Client: Which surface of the target, the NTF2 fold immunity protein from Shewanella chilikensis, does this 72-residue minibinder cover?

Target: MYSSEYFSVLYGFISEMHSWELKYFPLITEASSSDDLEMKESARNELLGIFDKYLTRKERKYGRQVSLSCSEPPEYSPDERVVTVEELKGKVIVVTEQLHGFKNQFRYILHSRGGGWKIDRKDRYSDFEGKWSKVNL

Starting binder: QDQVDLTDPKQREEFFEDLLVTIEIIAKEYKLNFTEEQIAEGAREYLKGYTSIYGQIGYSAKNVLDILVKQQ

Predicted complex (target, then binder):
């Protein structure tokens, strides 16, 4: 049984993504000029910093680091609730549910990395399909 | 790259129209019964708060359908 450090990593990520979305949603939706380019570079650099802190290092060609997608209310919220936890050799699988927005169930796969934990993958559960599919972080 | 800028009215309208068609196709495949009005409202609510979307339209369509199913 691992310590609960992986919860701190997961909720640290969720919290920082929440803050990033709150900060950049209004800036992106109201952008109109050359300040737009500088603002978008700042948004991307801050997001990549969050990814470096919490995610495994691998190439992620698509997703939020490219599109700078954010939402109101934020997709990530600290009140996202843990539903299940499965501890495996070198991995932990955490299923959560949103208490806000679209009420999605997500599945996060965390890997043990250099004395800590990193998030490797996020999946979403589809009720009408009855299956998990990979999604972008 | 299939990124859609939802702050651009033209990209938003084109994505919305494609999304409605895709939802109808998937709903028919899974024998889900929703009116055109339900589908349109679900799609509008799904897109309402996003600045952009990763452009895999099937993902968005399935999200809308999950929302609609939960509302029944």
């Amino acid at each position: 049984m691992y310590s609960s450090e992986y919860f701190s990593v997961l909720y640290g990520f969720i919290s920082e993504m929440h803050s990033w979305e709150l900060k950049y949603f209004p800036l992106i939706t109201e952008a109109s000029s050359s300040d737009d380019l500088e603002m978008k570079e700042s948004a991307r650099n801050e997001l990549l910093g969050i990814f470096d802190k919490y995610l495994t290092r691998k190439e992620r060609k698509y997703g939020r680091q490219v599109s700078l997608s954010c939402s109101e209310p934020p997709e990530y919220s600290p009140d996202e609730r843990v539903v299940t936890v499965e501890e495996l050799k070198g991995k932990v699988i955490v299923v959560t549910e949103q208490l806000h927005g679209f009420k999605n169930q997500f599945r996060y796969i965390l890997h043990s990395r250099g004395g800590g934990w990193k998030i490797d993958r996020k999946d979403r559960y589809s009720d009408f399909e009855g299956k998990w599919s990979k999604v972008n972080l | 790259q299939d990124q859609v800028d939802l702050t651009d009215p033209k990209q938003r309208e084109e994505f919305f129209e494609d999304l409605l068609v895709t939802i109808e196709i998937i709903a028919k495949e899974y024998k889900l019964n929703f009116t055109e009005e339900q589908i349109a409202e679900g799609a509008r609510e799904y897109l309402k708060g996003y600045t952009s979307i990763y452009g895999q339209i099937g993902y968005s369509a399935k999200n809308v359908l999950d929302i609609l199913v939960k509302q029944q």

Consultant: It spans the target's helical residues Phe25, Ile28 and Thr29, the stretch from Tyr62 to Glu72, the Phe102 loop, and the segment from Arg124 to Glu129. All structures and binding effects here are computed estimates, untested by experiment.

Client: Would Y50H impair recognition of the target?

Consultant: No, predicted recognition stays steady. The binder's loop residue Tyr50 rests against the target's Ser71 and Phe102, while histidine only grazes that area, suggesting the snug fit is dispensable.

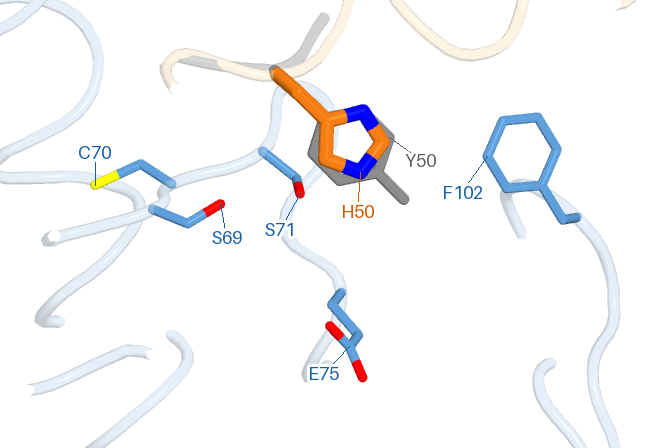
Y50H near the target's Ser71 and Phe102, with the old side chain gray, the new one orange and target residues blue. Dashes in these pictures mark polar contacts in a single prediction; a bond that most other predictions lack is treated as absent in the text.

Client: Is Y59M a gain-of-affinity substitution?

Consultant: No, predicted affinity is about unchanged. In binder helix 3, Tyr59 leans on the target's Val135 and methionine on its Arg124 instead, apparently an even trade.

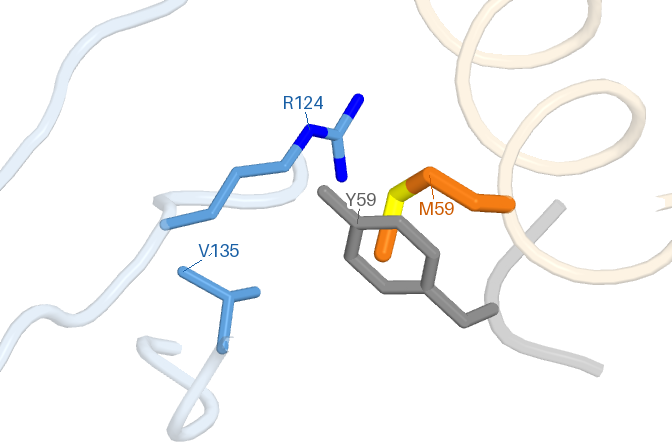
Y59M with the target's Arg124 and Val135.

Client: How does S52F/D66R compare with the best design so far?

Consultant: It falls far short in the predictions, with no reliable binding arrangement. The binder's loop residue Ser52 hydrogen-bonds with the target's Ser67 and Ser69, and Asp66 in helix 3 forms a salt bridge with the target's Arg124. Arginine could repel that partner, but either edit might be responsible.

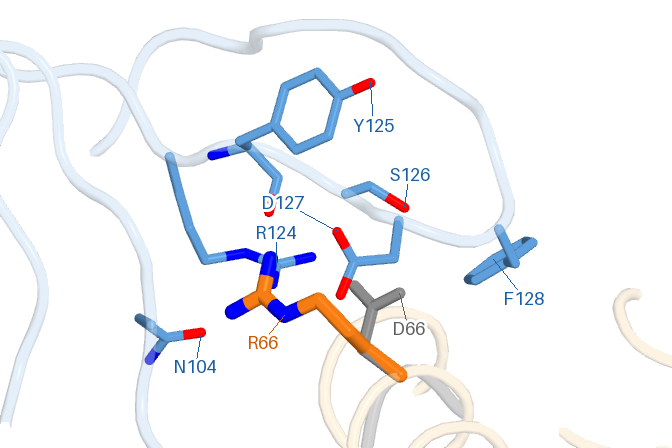
D66R laid onto the earlier design's pose, near the target's Arg124, Ser126 and Phe128.

Client: Would Y30D weaken recognition?

Consultant: Yes, severely, according to the model, which cannot place the binder with confidence. Tyr30 in binder helix 1 lies against the target's Phe128 and hydrogen-bonds to its Glu129. Aspartate probably loses the aromatic packing while bringing negative charge toward that glutamate.

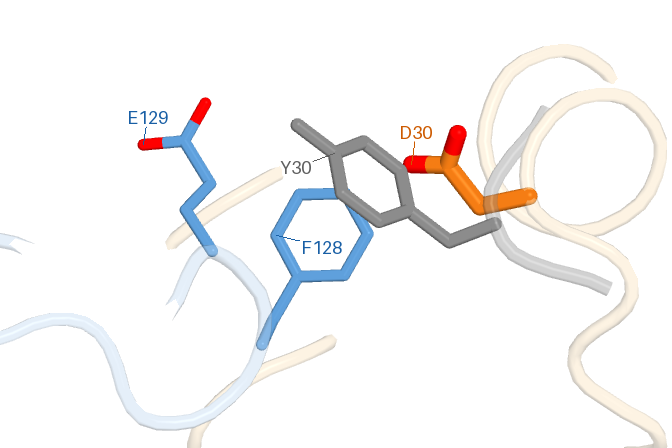
Y30D with the target's Phe128 and Glu129.

Client: Does T7Q raise affinity?

Consultant: No, computed affinity stays about level. Threonine and glutamine at this binder loop position both touch the target's Thr29, so either polar side chain seems adequate.

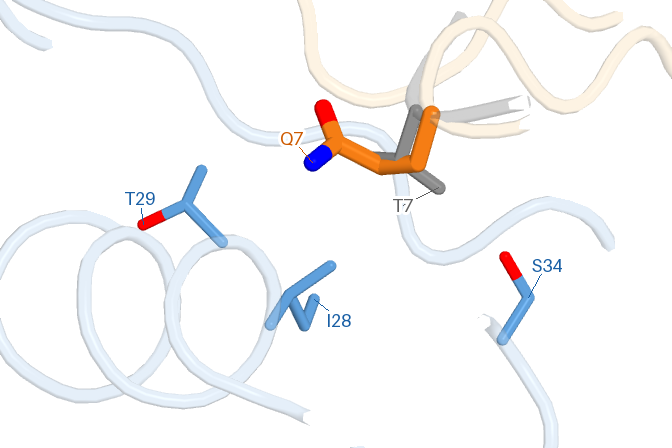
T7Q beside the target's Ile28 and Thr29.

Client: Where does Y59E stand against the best design so far?

Consultant: It is predicted to outperform it and is carried forward. Tyrosine's contact with the target's Val135 gives way to a light touch on Ser133 and Val135, which hardly explains the gain. Since methionine made no difference, negative charge near the target's Arg124 may help, though no salt bridge appears.

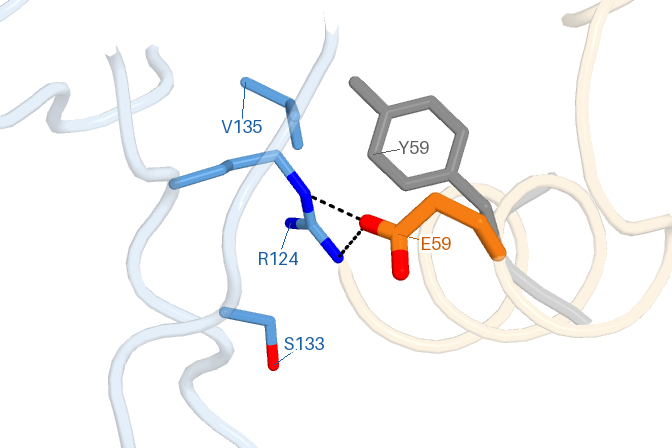
Y59E with the target's Arg124, Ser133 and Val135.

Client: Would D66P impair recognition?

Consultant: Yes, the predicted loss is large, and no dependable pose emerges. Besides pairing with the target's Arg124, the binder's Asp66 hydrogen-bonds to Ser126 and the backbone of Asp127 and Phe128. Proline cannot reproduce that network and may also distort helix 3.

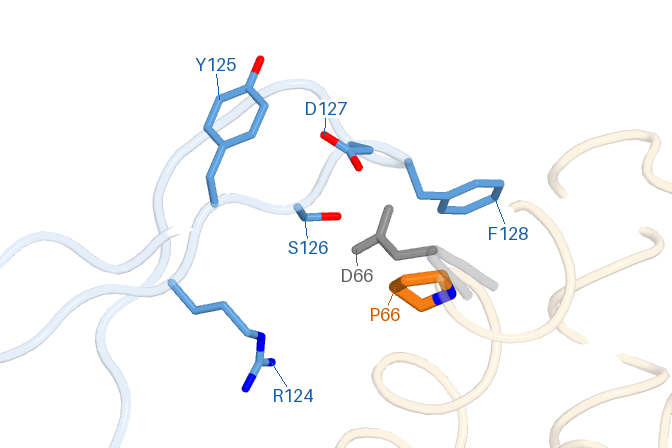
D66P beside the target's Arg124 through Phe128.

Client: Is Q1R a gain in affinity?

Consultant: No, expected affinity hardly moves. Gln1, at the binder's tip, touches the target's Tyr62, while arginine finds no lasting partner. That contact seems to contribute little.

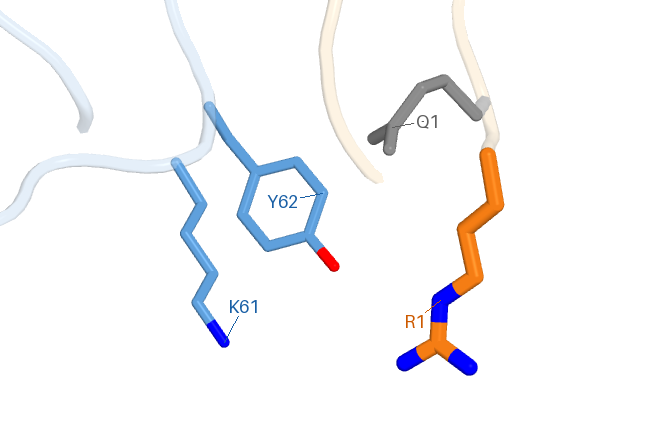
Q1R near the target's Lys61 and Tyr62.

Client: How does Y54P compare?

Consultant: It surpasses the best design so far in predicted affinity and replaces it. The binder's loop residue Tyr54 lies against the target's Tyr62, Gly63, Val66 and Ser67. Proline gives that up for a backbone hydrogen bond to the target's Asn136, and the binder's Thr51 gains one to the backbone of the target's Leu68. Proline's rigidity may favor a better-fitting loop shape.

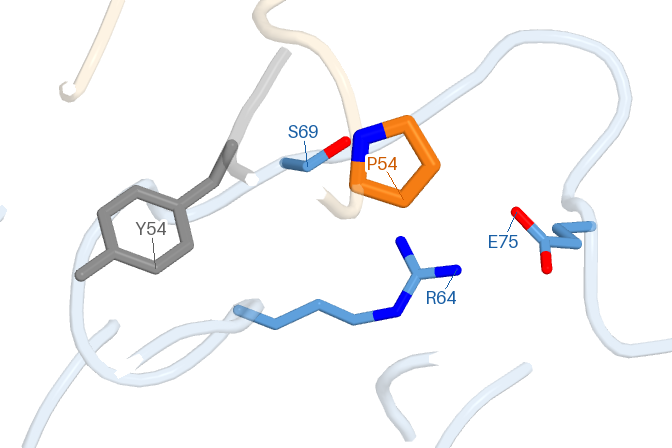
Y54P, with the old binder laid onto the new pose, near the target's Arg64, Ser69 and Glu75.

Client: Would Q56L/L65Y harm recognition?

Consultant: Yes, predicted recognition drops sharply. Binder loop position 56 loses a faint contact with the target's Tyr62, while position 65 in helix 3 still meets the target's Phe128. The binder's Tyr30 and Thr51 lose their hydrogen bonds to the target's Glu129 and Leu68, respectively. The larger tyrosine may crowd the interface, but neither edit is isolated.

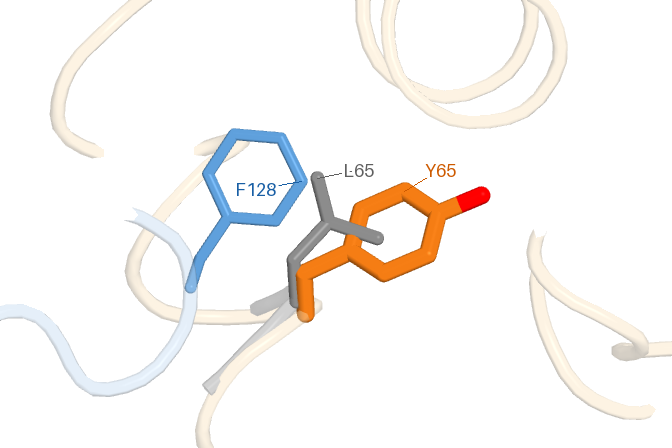
L65Y with the target's Phe128.

Client: Does Q1G improve affinity?

Consultant: No, modeled affinity is essentially the same. Glycine gives up the binder's Gln1 hydrogen bond and packing with the target's Tyr62, again suggesting that the tip matters little.

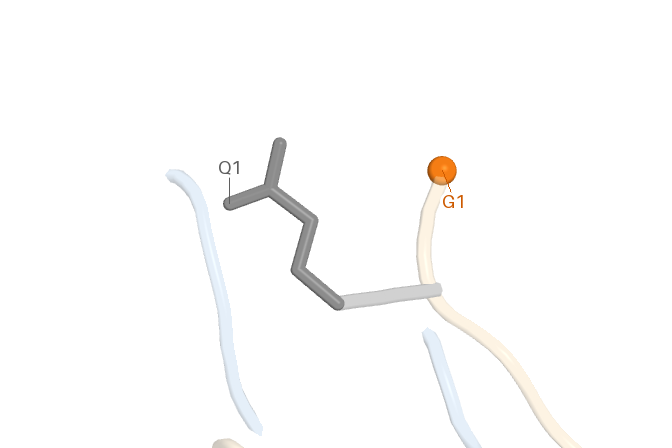
Q1G, with the old binder laid onto the new pose and no target residue close enough to draw.

Client: How does D66G measure up to the best design so far?

Consultant: It falls well below it in the predictions. Glycine merely brushes the target's Asp127 and Phe128, without aspartate's salt bridge or hydrogen bonds. Glycine can also loosen a helix, but every replacement tried here removes the carboxylate, making that the likeliest common cause.

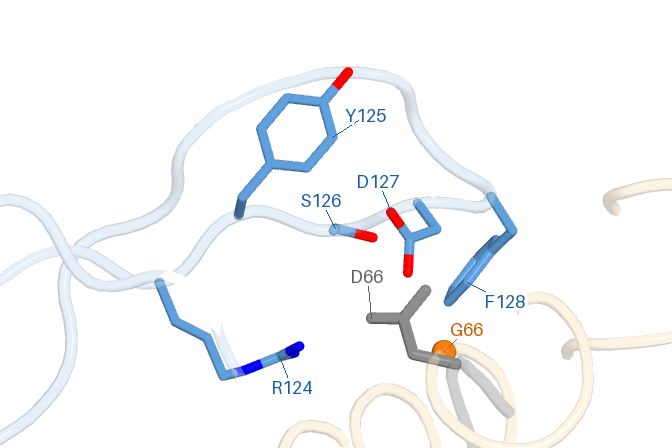
D66G beside the target's Arg124 through Phe128.

Client: Would N63W/K70H impair recognition?

Consultant: Yes, it is predicted to suffer. In binder helix 3, Asn63 touches the target's Arg124, and tryptophan also reaches Phe102. Histidine, however, trades Lys70's hydrogen bonds to the backbone of the target's Phe102 and Lys103 for one to Asp127. That trade or tryptophan's bulk could be the cost.

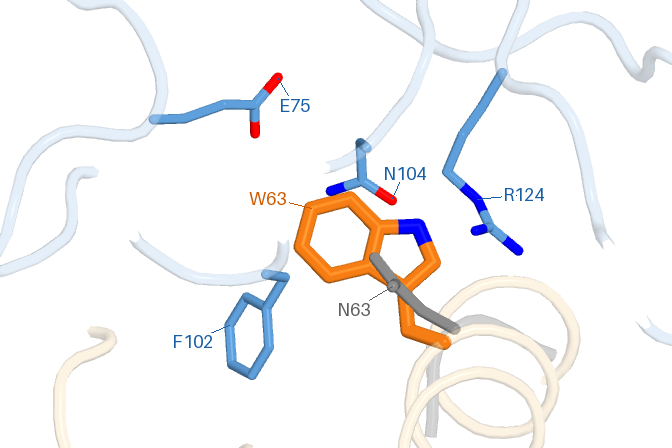
N63W among the target's Phe102, Asn104 and Arg124.

Client: Is G49L/G55L a gain in affinity?

Consultant: No, computed affinity declines. In the binder's loop, Leu49 keeps the backbone bond to the target's Glu72 and adds contact with Phe102, while Leu55 loses glycine's slight touch on Asn136. The binder's Tyr30 also loses its bond to the target's Glu129. One or both glycines may permit backbone angles that leucine resists.

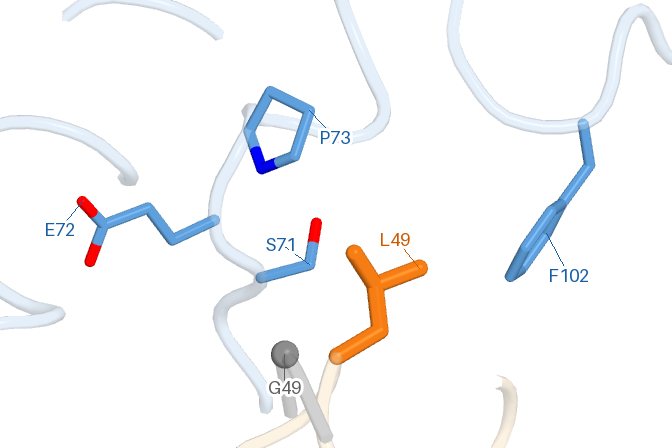
G49L near the target's Ser71, Glu72 and Phe102.

Client: How does N63F/K70F fare?

Consultant: It is expected to bind less well than the best design so far. The binder's Phe63 adds the target's Phe102 and Asn104 to its Arg124 contact. The binder's Phe70 also meets Phe102 but lacks lysine's hydrogen bonds, and its Tyr46 loses touch with that ring. Crowding or the lost bonds could explain this.

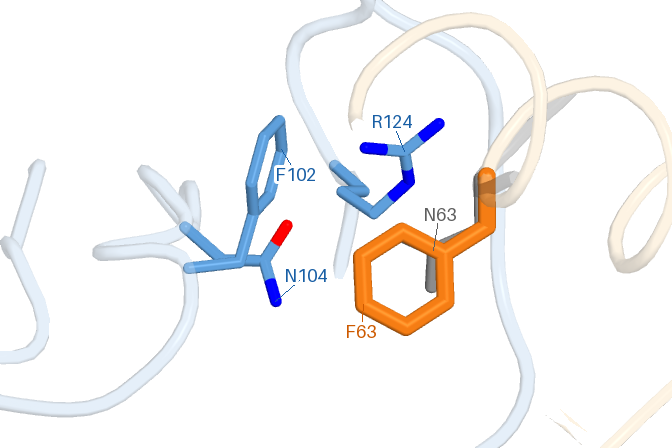
N63F among the target's Phe102, Asn104 and Arg124.

Client: Would Y50M/N63I impair recognition?

Consultant: No, predicted recognition improves, making this the best design so far. Methionine only skims the target's Phe25, Cys70 and Ser71, giving up tyrosine's Phe102 contact and Glu75 hydrogen bond. Isoleucine touches both Phe102 and Arg124 of the target, and the binder's Ile53 gains a backbone bond to the target's Ser67. A compact hydrophobic side chain may suit position 63 with Lys70 retained, but the credit cannot be divided between the edits.

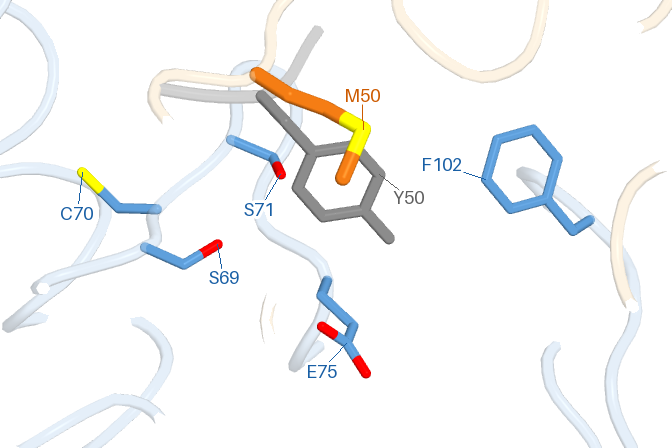
Y50M near the target's Cys70, Ser71, Glu75 and Phe102.

Client: Does Y30M/T51W increase affinity?

Consultant: No, predicted affinity falls steeply, with no trustworthy pose. Methionine lacks Tyr30's ring and hydroxyl for the target's Phe128 and Glu129. The binder's Thr51 nestles against the target's Phe25 and Ile28 and bonds to the backbone of Leu68 and Cys70, where tryptophan may not fit. Either edit could be responsible.

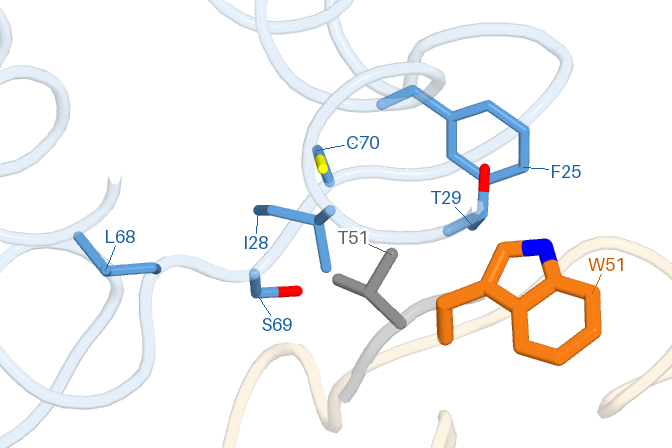
T51W among the target's Phe25, Ile28, Leu68 and Cys70.

Client: Which design is best overall?

Consultant: The one carrying Y50M/Y54P/Y59E/N63I. It is predicted to bind far better than the starting design, with a confidently modeled interface.

Final binder: QDQVDLTDPKQREEFFEDLLVTIEIIAKEYKLNFTEEQIAEGAREYLKGMTSIPGQIGESAKIVLDILVKQQ

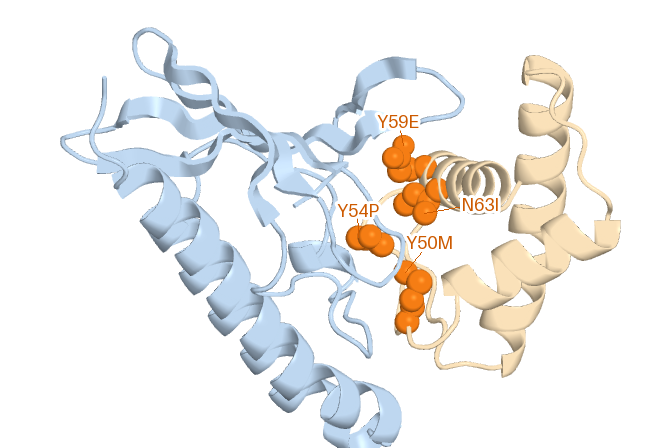
The final complex, with the target pale blue, the binder pale orange and side chains that differ from the start as orange spheres.

Client: What does this target want from a binder?

Consultant: The predictions favor aspartate at binder position 66, bonding to the target's segment from Arg124 to Phe128, and tyrosine at 30, meeting its Phe128 and Glu129. These have the clearest support from single edits. In the best model, the binder's Ile26, Leu32 and Leu65 also surround the target's Phe128, while its Tyr46, Ile63 and Ile67 gather around Phe102. The binder's Lys62 and Lys70 pair with the target's Glu129 and Asp127, respectively.

The binder's loop makes backbone hydrogen bonds along the target's Ser67 to Glu72, with a small threonine at 51. Proline at 54 and glutamate at 59 are each favored, as is the pair of methionine at 50 and isoleucine at 63. Positions 1 and 7 appear tolerant.

The predictions argue against replacing Asp66 or Tyr30 and, on paired evidence only, against losing Lys70, enlarging the loop glycines, or putting large rings at 51, 52, 63 or 65.